A tryptophan sits just ahead of the Cys-Gly-Pro-Cys motif in this target, a thioredoxin family protein from a Candidatus Helarchaeota archaeon. A nanobody facing that tryptophan was put through rounds of substitutions, each made on the best design so far, the parent. All structures and outcomes here are computed predictions, based on a model's assessment of the interface rather than on measurement.

The target: MVKEFMEAEFKELIEKEPLVLVDYSAVWCGPCKMQHEVLDELEKKLDNVKIITIDIDKNLRMAQELSIHAVPTLQFFKDGKLVVFKTDEGDIDRLVGLRSADILEDLINRLAQQETEESA

The starting nanobody: QVQLQESGGGLVQAGGSLRLSCAASGSGFSIEAMGWYRQAPGKEREFVATISRDGDTYYADSVKGRFTISRDNAKNTVYLQMNSLKPEDTAVYYCAVFVGLSGNPNAFTRYWGQGTQVTVSS

Co-folded model of the target and the binder:
Amino acid sequence: MVKEFMEAEFKELIEKEPLVLVDYSAVWCGPCKMQHEVLDELEKKLDNVKIITIDIDKNLRMAQELSIHAVPTLQFFKDGKLVVFKTDEGDIDRLVGLRSADILEDLINRLAQQETEESA
Amino acid sequence: QVQLQESGGGLVQAGGSLRLSCAASGSGFSIEAMGWYRQAPGKEREFVATISRDGDTYYADSVKGRFTISRDNAKNTVYLQMNSLKPEDTAVYYCAVFVGLSGNPNAFTRYWGQGTQVTVSS
């Protein structure tokens, strides 16, 4: 089961784990509950990613500093750094809205096998 | 876009009560939740209470039993009844709504009100 983290624990985790998927969530959010189910499935299936949940109401300062204005929202951290996806429409550093297990698994596996320029 | 209008703040003696109101207006959105947050002088903004579309309520531990959140869905209005007020409740209280965006129906974005001052004297 994906664990809920607080801001202080998050910073230590990002330095410790090679790949982290962060789910920004809220208890009142219906689609967030569906996202949690997808993430629980992925956590049981995959061993190449650490998946955590951050409640934006319990961590309001962190959410505002990171400009998390919508839930559910997902971010990836690889080797301690926020992952930025380059697209034809520009760079994005987050996925806003519910995402399927297939899409997330594909992203996780690509990121886990990828060497970062700073790491290589 | 959504616009928020807060009211009901003011000065009250410790032990007293206030009722805050916040009306959401505009078109082209659906409201998933409404809530109240507060920011005391020199402190970071913090969660106070939320109420979901379905009427489920959530409270910060510091206000449980003293504050009650409610909503009127027909008016898109949220209320915060604040009883047994303490000087530490002094803050600017911000209304927030969480709305579904056009083009992304499975995400809810928070919009903030301008805030209303609540001052509780000892």
């Amino acid at each position: 089961m994906v664990k809920e983290f607080m801001e202080a624990e998050f910073k230590e985790l990002i330095e410790k784990e090679p790949l982290v998927l962060v789910d920004y969530s809220a208890v009142w959010c219906g689609p967030c509950k569906m996202q949690h189910e997808v993430l629980d499935e992925l956590e049981k299936k995959l061993d190449n990613v650490k998946i955590i949940t951050i409640d934006i109401d319990k961590n309001l300062r962190m959410a505002q500093e990171l400009s998390i204005h919508a839930v559910p929202t997902l971010q990836f951290f690889k080797d301690g750094k926020l992952v930025v996806f380059k697209t034809d429409e520009g760079d994005i550093d987050r996925l806003v809205g519910l995402r399927s297990a297939d899409i997330l698994e594909d992203l996780i596996n690509r990121l886990a096998q990828q060497e970062t320029e700073e790491s290589a | 876009q959504v616009q928020l209008q807060e009211s009901g703040g003011g000065l009250v003696q410790a032990g007293g009560s206030l009722r805050l109101s916040c009306a959401a207006s505009g078109s082209g959105f659906s409201i998933e939740a409404m809530g109240w947050y507060r920011q005391a002088p020199g402190k970071e903004r913090e969660f106070v209470a939320t109420i979901s579309r379905d009427g489920d309520t959530y409270y910060a531990d510091s206000v449980k039993g003293r504050f009650t959140i409610s909503r009127d869905n027909a008016k898109n209005t949220v209320y915060l009844q604040m009883n047994s007020l303490k000087p530490e409740d002094t803050a600017v209280y911000y209304c927030a709504v969480f709305v579904g965006l056009s083009g992304n129906p499975n995400a809810f974005t928070r919009y903030w009100g301008q805030g209303t001052q609540v001052t509780v004297s000892s």

Numbering runs sequentially along each chain, not by an antibody scheme, and residues belong to the nanobody unless labelled as the target's. At the start, all three CDR loops gathered around target W28, while framework residues met target D57, L60 and R61.

Round 1 combined E32S in CDR1 with T50D in CDR2. Both original residues lay against target W28, and E32 also hydrogen-bonded to the backbone of target G30. Predicted binding was sharply reduced. S32 made no lasting contact, while D50 hydrogen-bonded to the tryptophan but sat near target D57. Lost packing and charge repulsion may both have contributed.

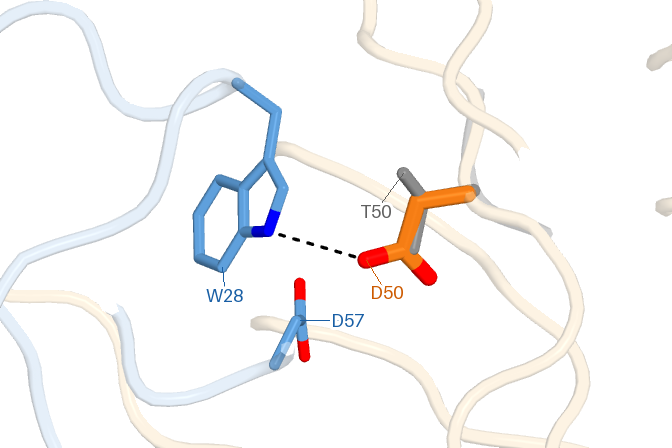
T50D beside target W28 and D57, with the old side chain gray, the new one orange and target residues blue. Here and below, any dashes link polar atoms that lie close in one sampled model; the description keeps to bonds found in a majority of the models.

Round 2 tried E32S with A33I and N106V. Like E32, A33 touched target W28, while N106 in CDR3 rested on target P31 and L98. The variant ranked far worse. The model could not place it reliably, leaving no contacts to explain why.

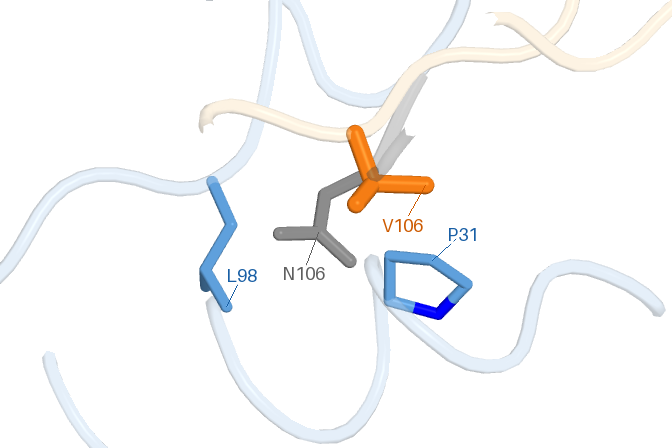
N106V with target P31 and L98.

Round 3 made two CDR3 substitutions, F98W and T109F, where F98 had touched target W28 and T109 target H69. The pair was predicted to strengthen binding greatly, and both were carried forward. W98 kept the tryptophan contact and also reached target I56, A70 and V71, while F109 settled against target A70 and V96. The larger rings probably buried more nonpolar surface, though neither was tested alone.

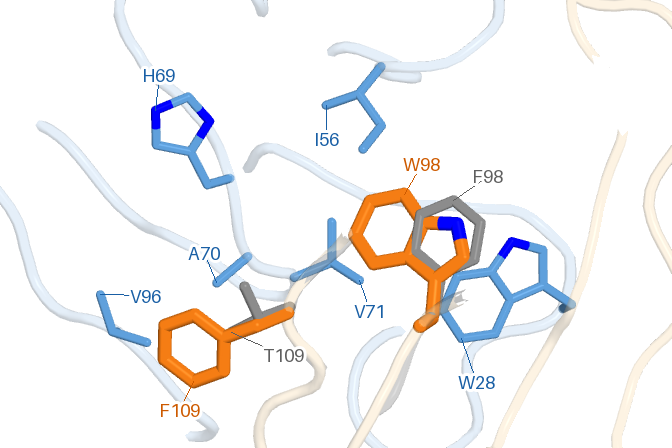
F98W and T109F among target W28, I56, H69, A70, V71 and V96.

Round 4 brought S52T, G100T and F109E. S52 had only grazed target W28, G100 had no stable contact, and F109 lay on target A70 and V96. Predicted binding was essentially unchanged, so the parent stayed. T52 leaned on the tryptophan, T100 remained unengaged, and E109 moved to target H69. Position 109 apparently did not need a ring, which hints that W98 mattered more in round 3.

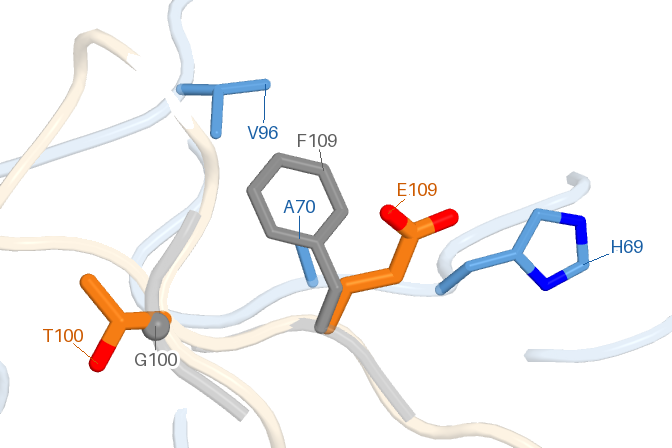
F109E and G100T with target H69, A70 and V96.

Round 5 again replaced F109 by way of F109E, this time with A33P, at the alanine next to target W28. It came out far behind in the prediction. P33 still touched the tryptophan, but E32 no longer did, and W98 lost target A70. Since F109E had been tolerated in round 4, proline is the likelier cause, perhaps by distorting CDR1.

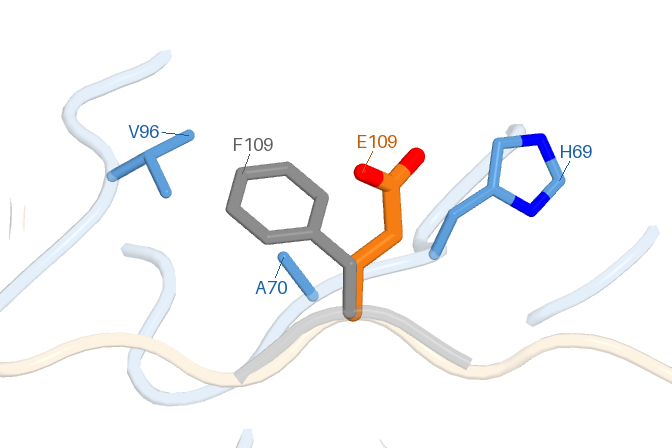
F109E with target H69, A70 and V96.

Round 6 paired N106W with F108M. In the parent, N106 touched target L98, while F108 lay against target W28 and P31 and shared a backbone hydrogen bond with target V71. The result was a poorer predicted binder. M108 kept those contacts and added target C29, and W106 gained a backbone bond to target L98. However, E32 left the tryptophan and R110 lost its salt bridge to target D57, which may have outweighed the gains.

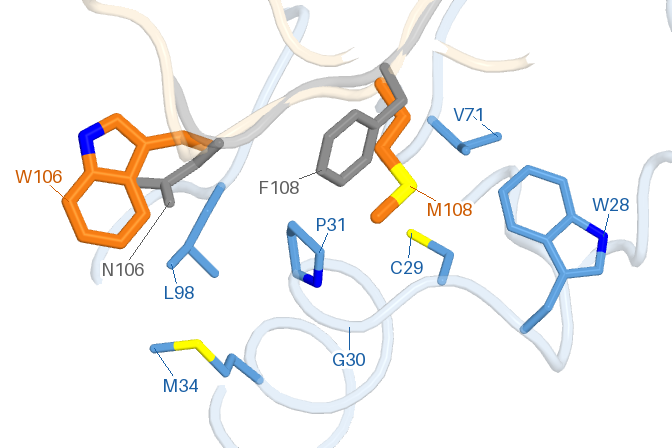
F108M and N106W near target W28, C29, P31, V71 and L98.

In round 7, N106S changed the residue beside target L98, and R110L replaced the arginine that paired with target D57 and bonded to the backbones of target I68 and H69. This design ranked worse. S106 added hydrogen bonds to target L98, and L110 held on to target H69 alone. Leucine cannot form a salt bridge, a plausible source of the loss.

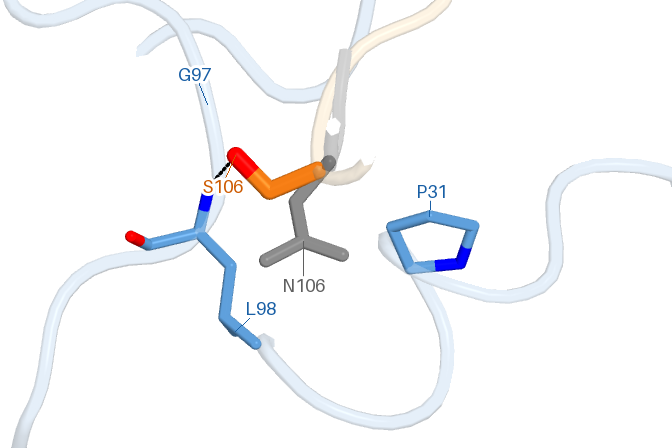
N106S with target P31, G97 and L98.

Round 8 put T50P and S52P into CDR2, where T50 pressed on target W28 and S52 brushed it. Predicted binding fell steeply. Both prolines touched the tryptophan, but Y58 left it to hydrogen-bond with target D57, and the R110 salt bridge disappeared. Proline restricts the backbone and lacks an amide hydrogen, so the pair may have reshaped CDR2.

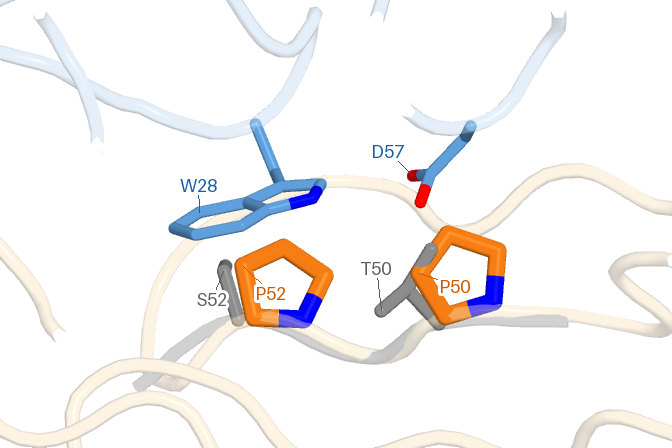
T50P and S52P with target W28 and D57.

Round 9 introduced F29G and S30G in CDR1 and L101I in CDR3, replacing three residues with no steady hold on the target. The variant came out ahead in the prediction and became the parent. The glycines made no stable contact, and I101 only skimmed target A70 and V96. F109 shifted from those residues to target H69, and E44 regained a salt bridge to target R61 that was lost in round 3. These contacts do not clearly explain the gain; altered loop shape is one possibility.

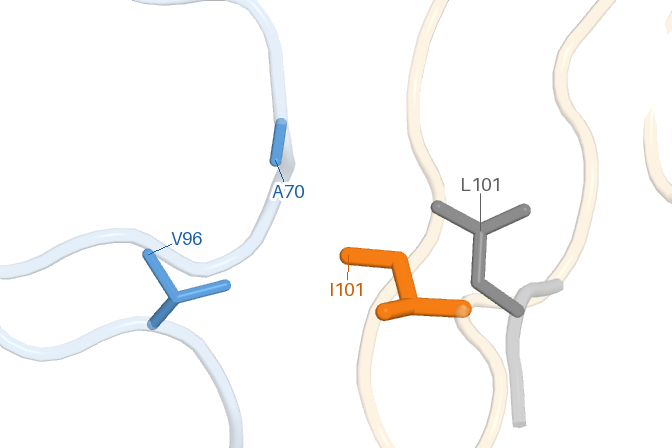
L101I with target A70 and V96.

Round 10 tested Y58D and I101T. Y58 had covered target V27 and W28, while I101 lightly met target A70 and V96. The substitutions were predicted to weaken binding greatly. D58 kept target V27 and formed a salt bridge with target K58, but lost the tryptophan and approached the like charge of target D55. T101 had no steady contact. The new ion pair was probably a poor trade for aromatic packing.

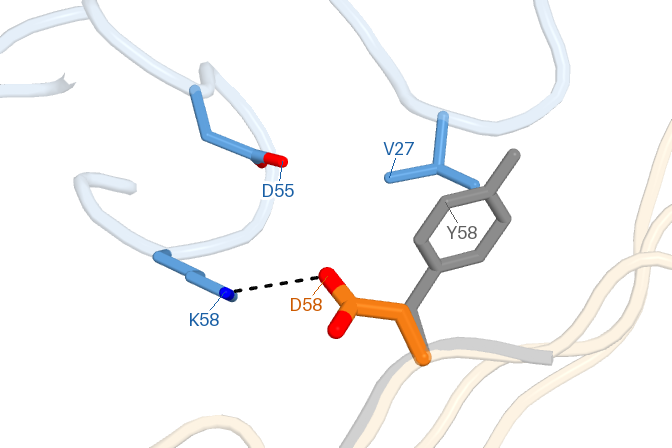
Y58D with target V27, D55 and K58, the old binder overlaid on the new pose.

Round 11 combined T50I, F109I and R110E, at residues whose partners included target W28, H69 and D57, respectively. It ranked far below the parent. Both isoleucines kept their predecessors' contacts, and E110 hydrogen-bonded to target H69, but the salt bridge was gone. Reversing the charge near target D57 is a likely cause, consistent with round 7, although extra bulk at position 50 could also have hurt.

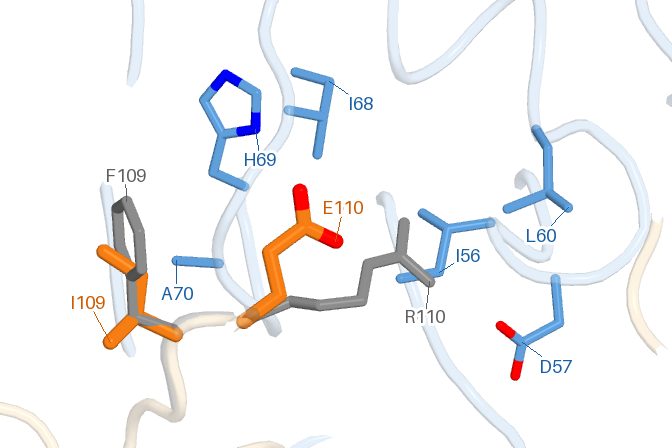
R110E and F109I near target D57, I68, H69 and A70.

Round 12 made Y58L, N106A and F108R. Y58 and F108 both flanked target W28, and N106 touched target P31 and L98. This was a much poorer predicted binder. L58 barely reached target V27 and missed the tryptophan. A106 gained a backbone bond to target L98 and R108 preserved the phenylalanine's contacts, but R110 lost its salt bridge. Removing two rings from around the tryptophan may have been costly.

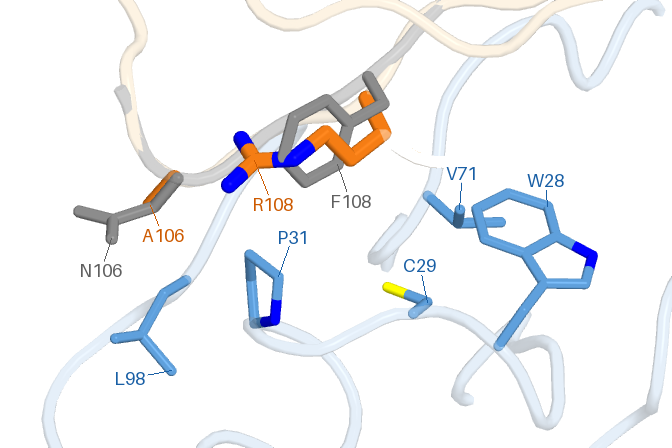
F108R and N106A with target W28, P31, V71 and L98.

Round 13 tried S52G, N106G and F108Y. S52 sat at the fringe of target W28, N106 on target P31 and L98, and F108 on target W28 and P31. The prediction was about level, and the parent was retained. Y108 reproduced the phenylalanine's contacts, while the glycines made only glancing ones. An aromatic ring at 108 seemed sufficient, and the side chains at 52 and 106 dispensable.

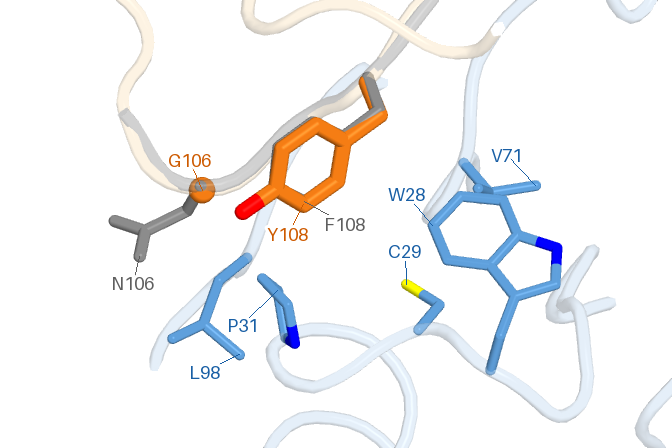
F108Y and N106G with target W28, P31, V71 and L98.

Round 14 joined the reversion I101L to A107F. I101 had brushed target A70 and V96, and A107 rested on that same valine. Predicted binding was reduced. L101 fell out of contact, and F107 spread over target V96 and G97, while N104 lost its hydrogen bond to the valine's backbone and E44 its salt bridge. The ring may have displaced part of CDR3, or the reversion may have undone some of round 9's gain.

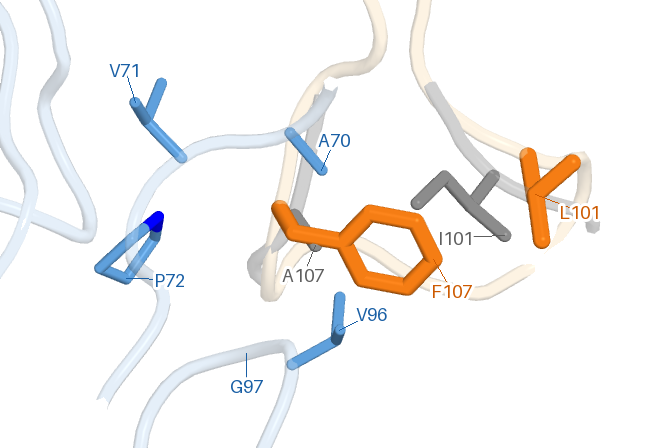
A107F and I101L near target A70, V96 and G97.

Round 15 brought A33V, N106D and F109Y. A33 had touched target W28, N106 target P31 and L98, and F109 target H69. The design came out far behind in the prediction. V33 and Y109 kept their partners, but D106 lost target P31, and E32 slipped off the tryptophan, as it had with A33P. That suggests little spare room at position 33, though the other substitutions may share the blame.

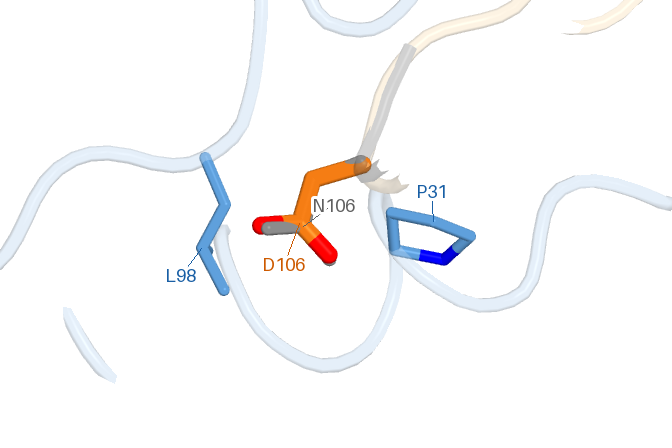
N106D with target P31 and L98.

The best design was therefore the one from round 9, carrying F29G, S30G, F98W, L101I and T109F. It ranked far better than the start, and its interface was predicted with confidence.

Its sequence: QVQLQESGGGLVQAGGSLRLSCAASGSGGGIEAMGWYRQAPGKEREFVATISRDGDTYYADSVKGRFTISRDNAKNTVYLQMNSLKPEDTAVYYCAVWVGISGNPNAFFRYWGQGTQVTVSS

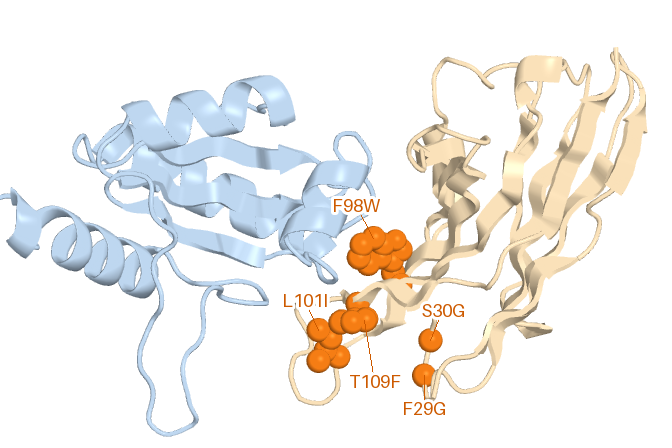
The final complex, with the target pale blue, the binder pale orange and side chains that differ from the start as orange spheres.

Above all, the predictions favor a snug, largely aromatic enclosure for target W28: tryptophan at 98, tyrosine at 58, and phenylalanine or tyrosine at 108, supported by E32 and the compact A33 and T50. They also favor arginine at 110 to pair with target D57, alongside backbone hydrogen bonds from CDR3 to target H69 and V71. The framework contacts with target D57, L60 and R61 were never tested by substitution. Positions 52, 106 and 109 appear more forgiving, while the glycines at 29 and 30 and isoleucine at 101 were favored as a group.

Because substitutions always came together, these preferences are inferences. With that caution, the predictions argue against proline or added bulk at 33 and 50, acidic side chains near target D55 and D57, and new contacts bought at the expense of the packing around target W28 or the R110 salt bridge.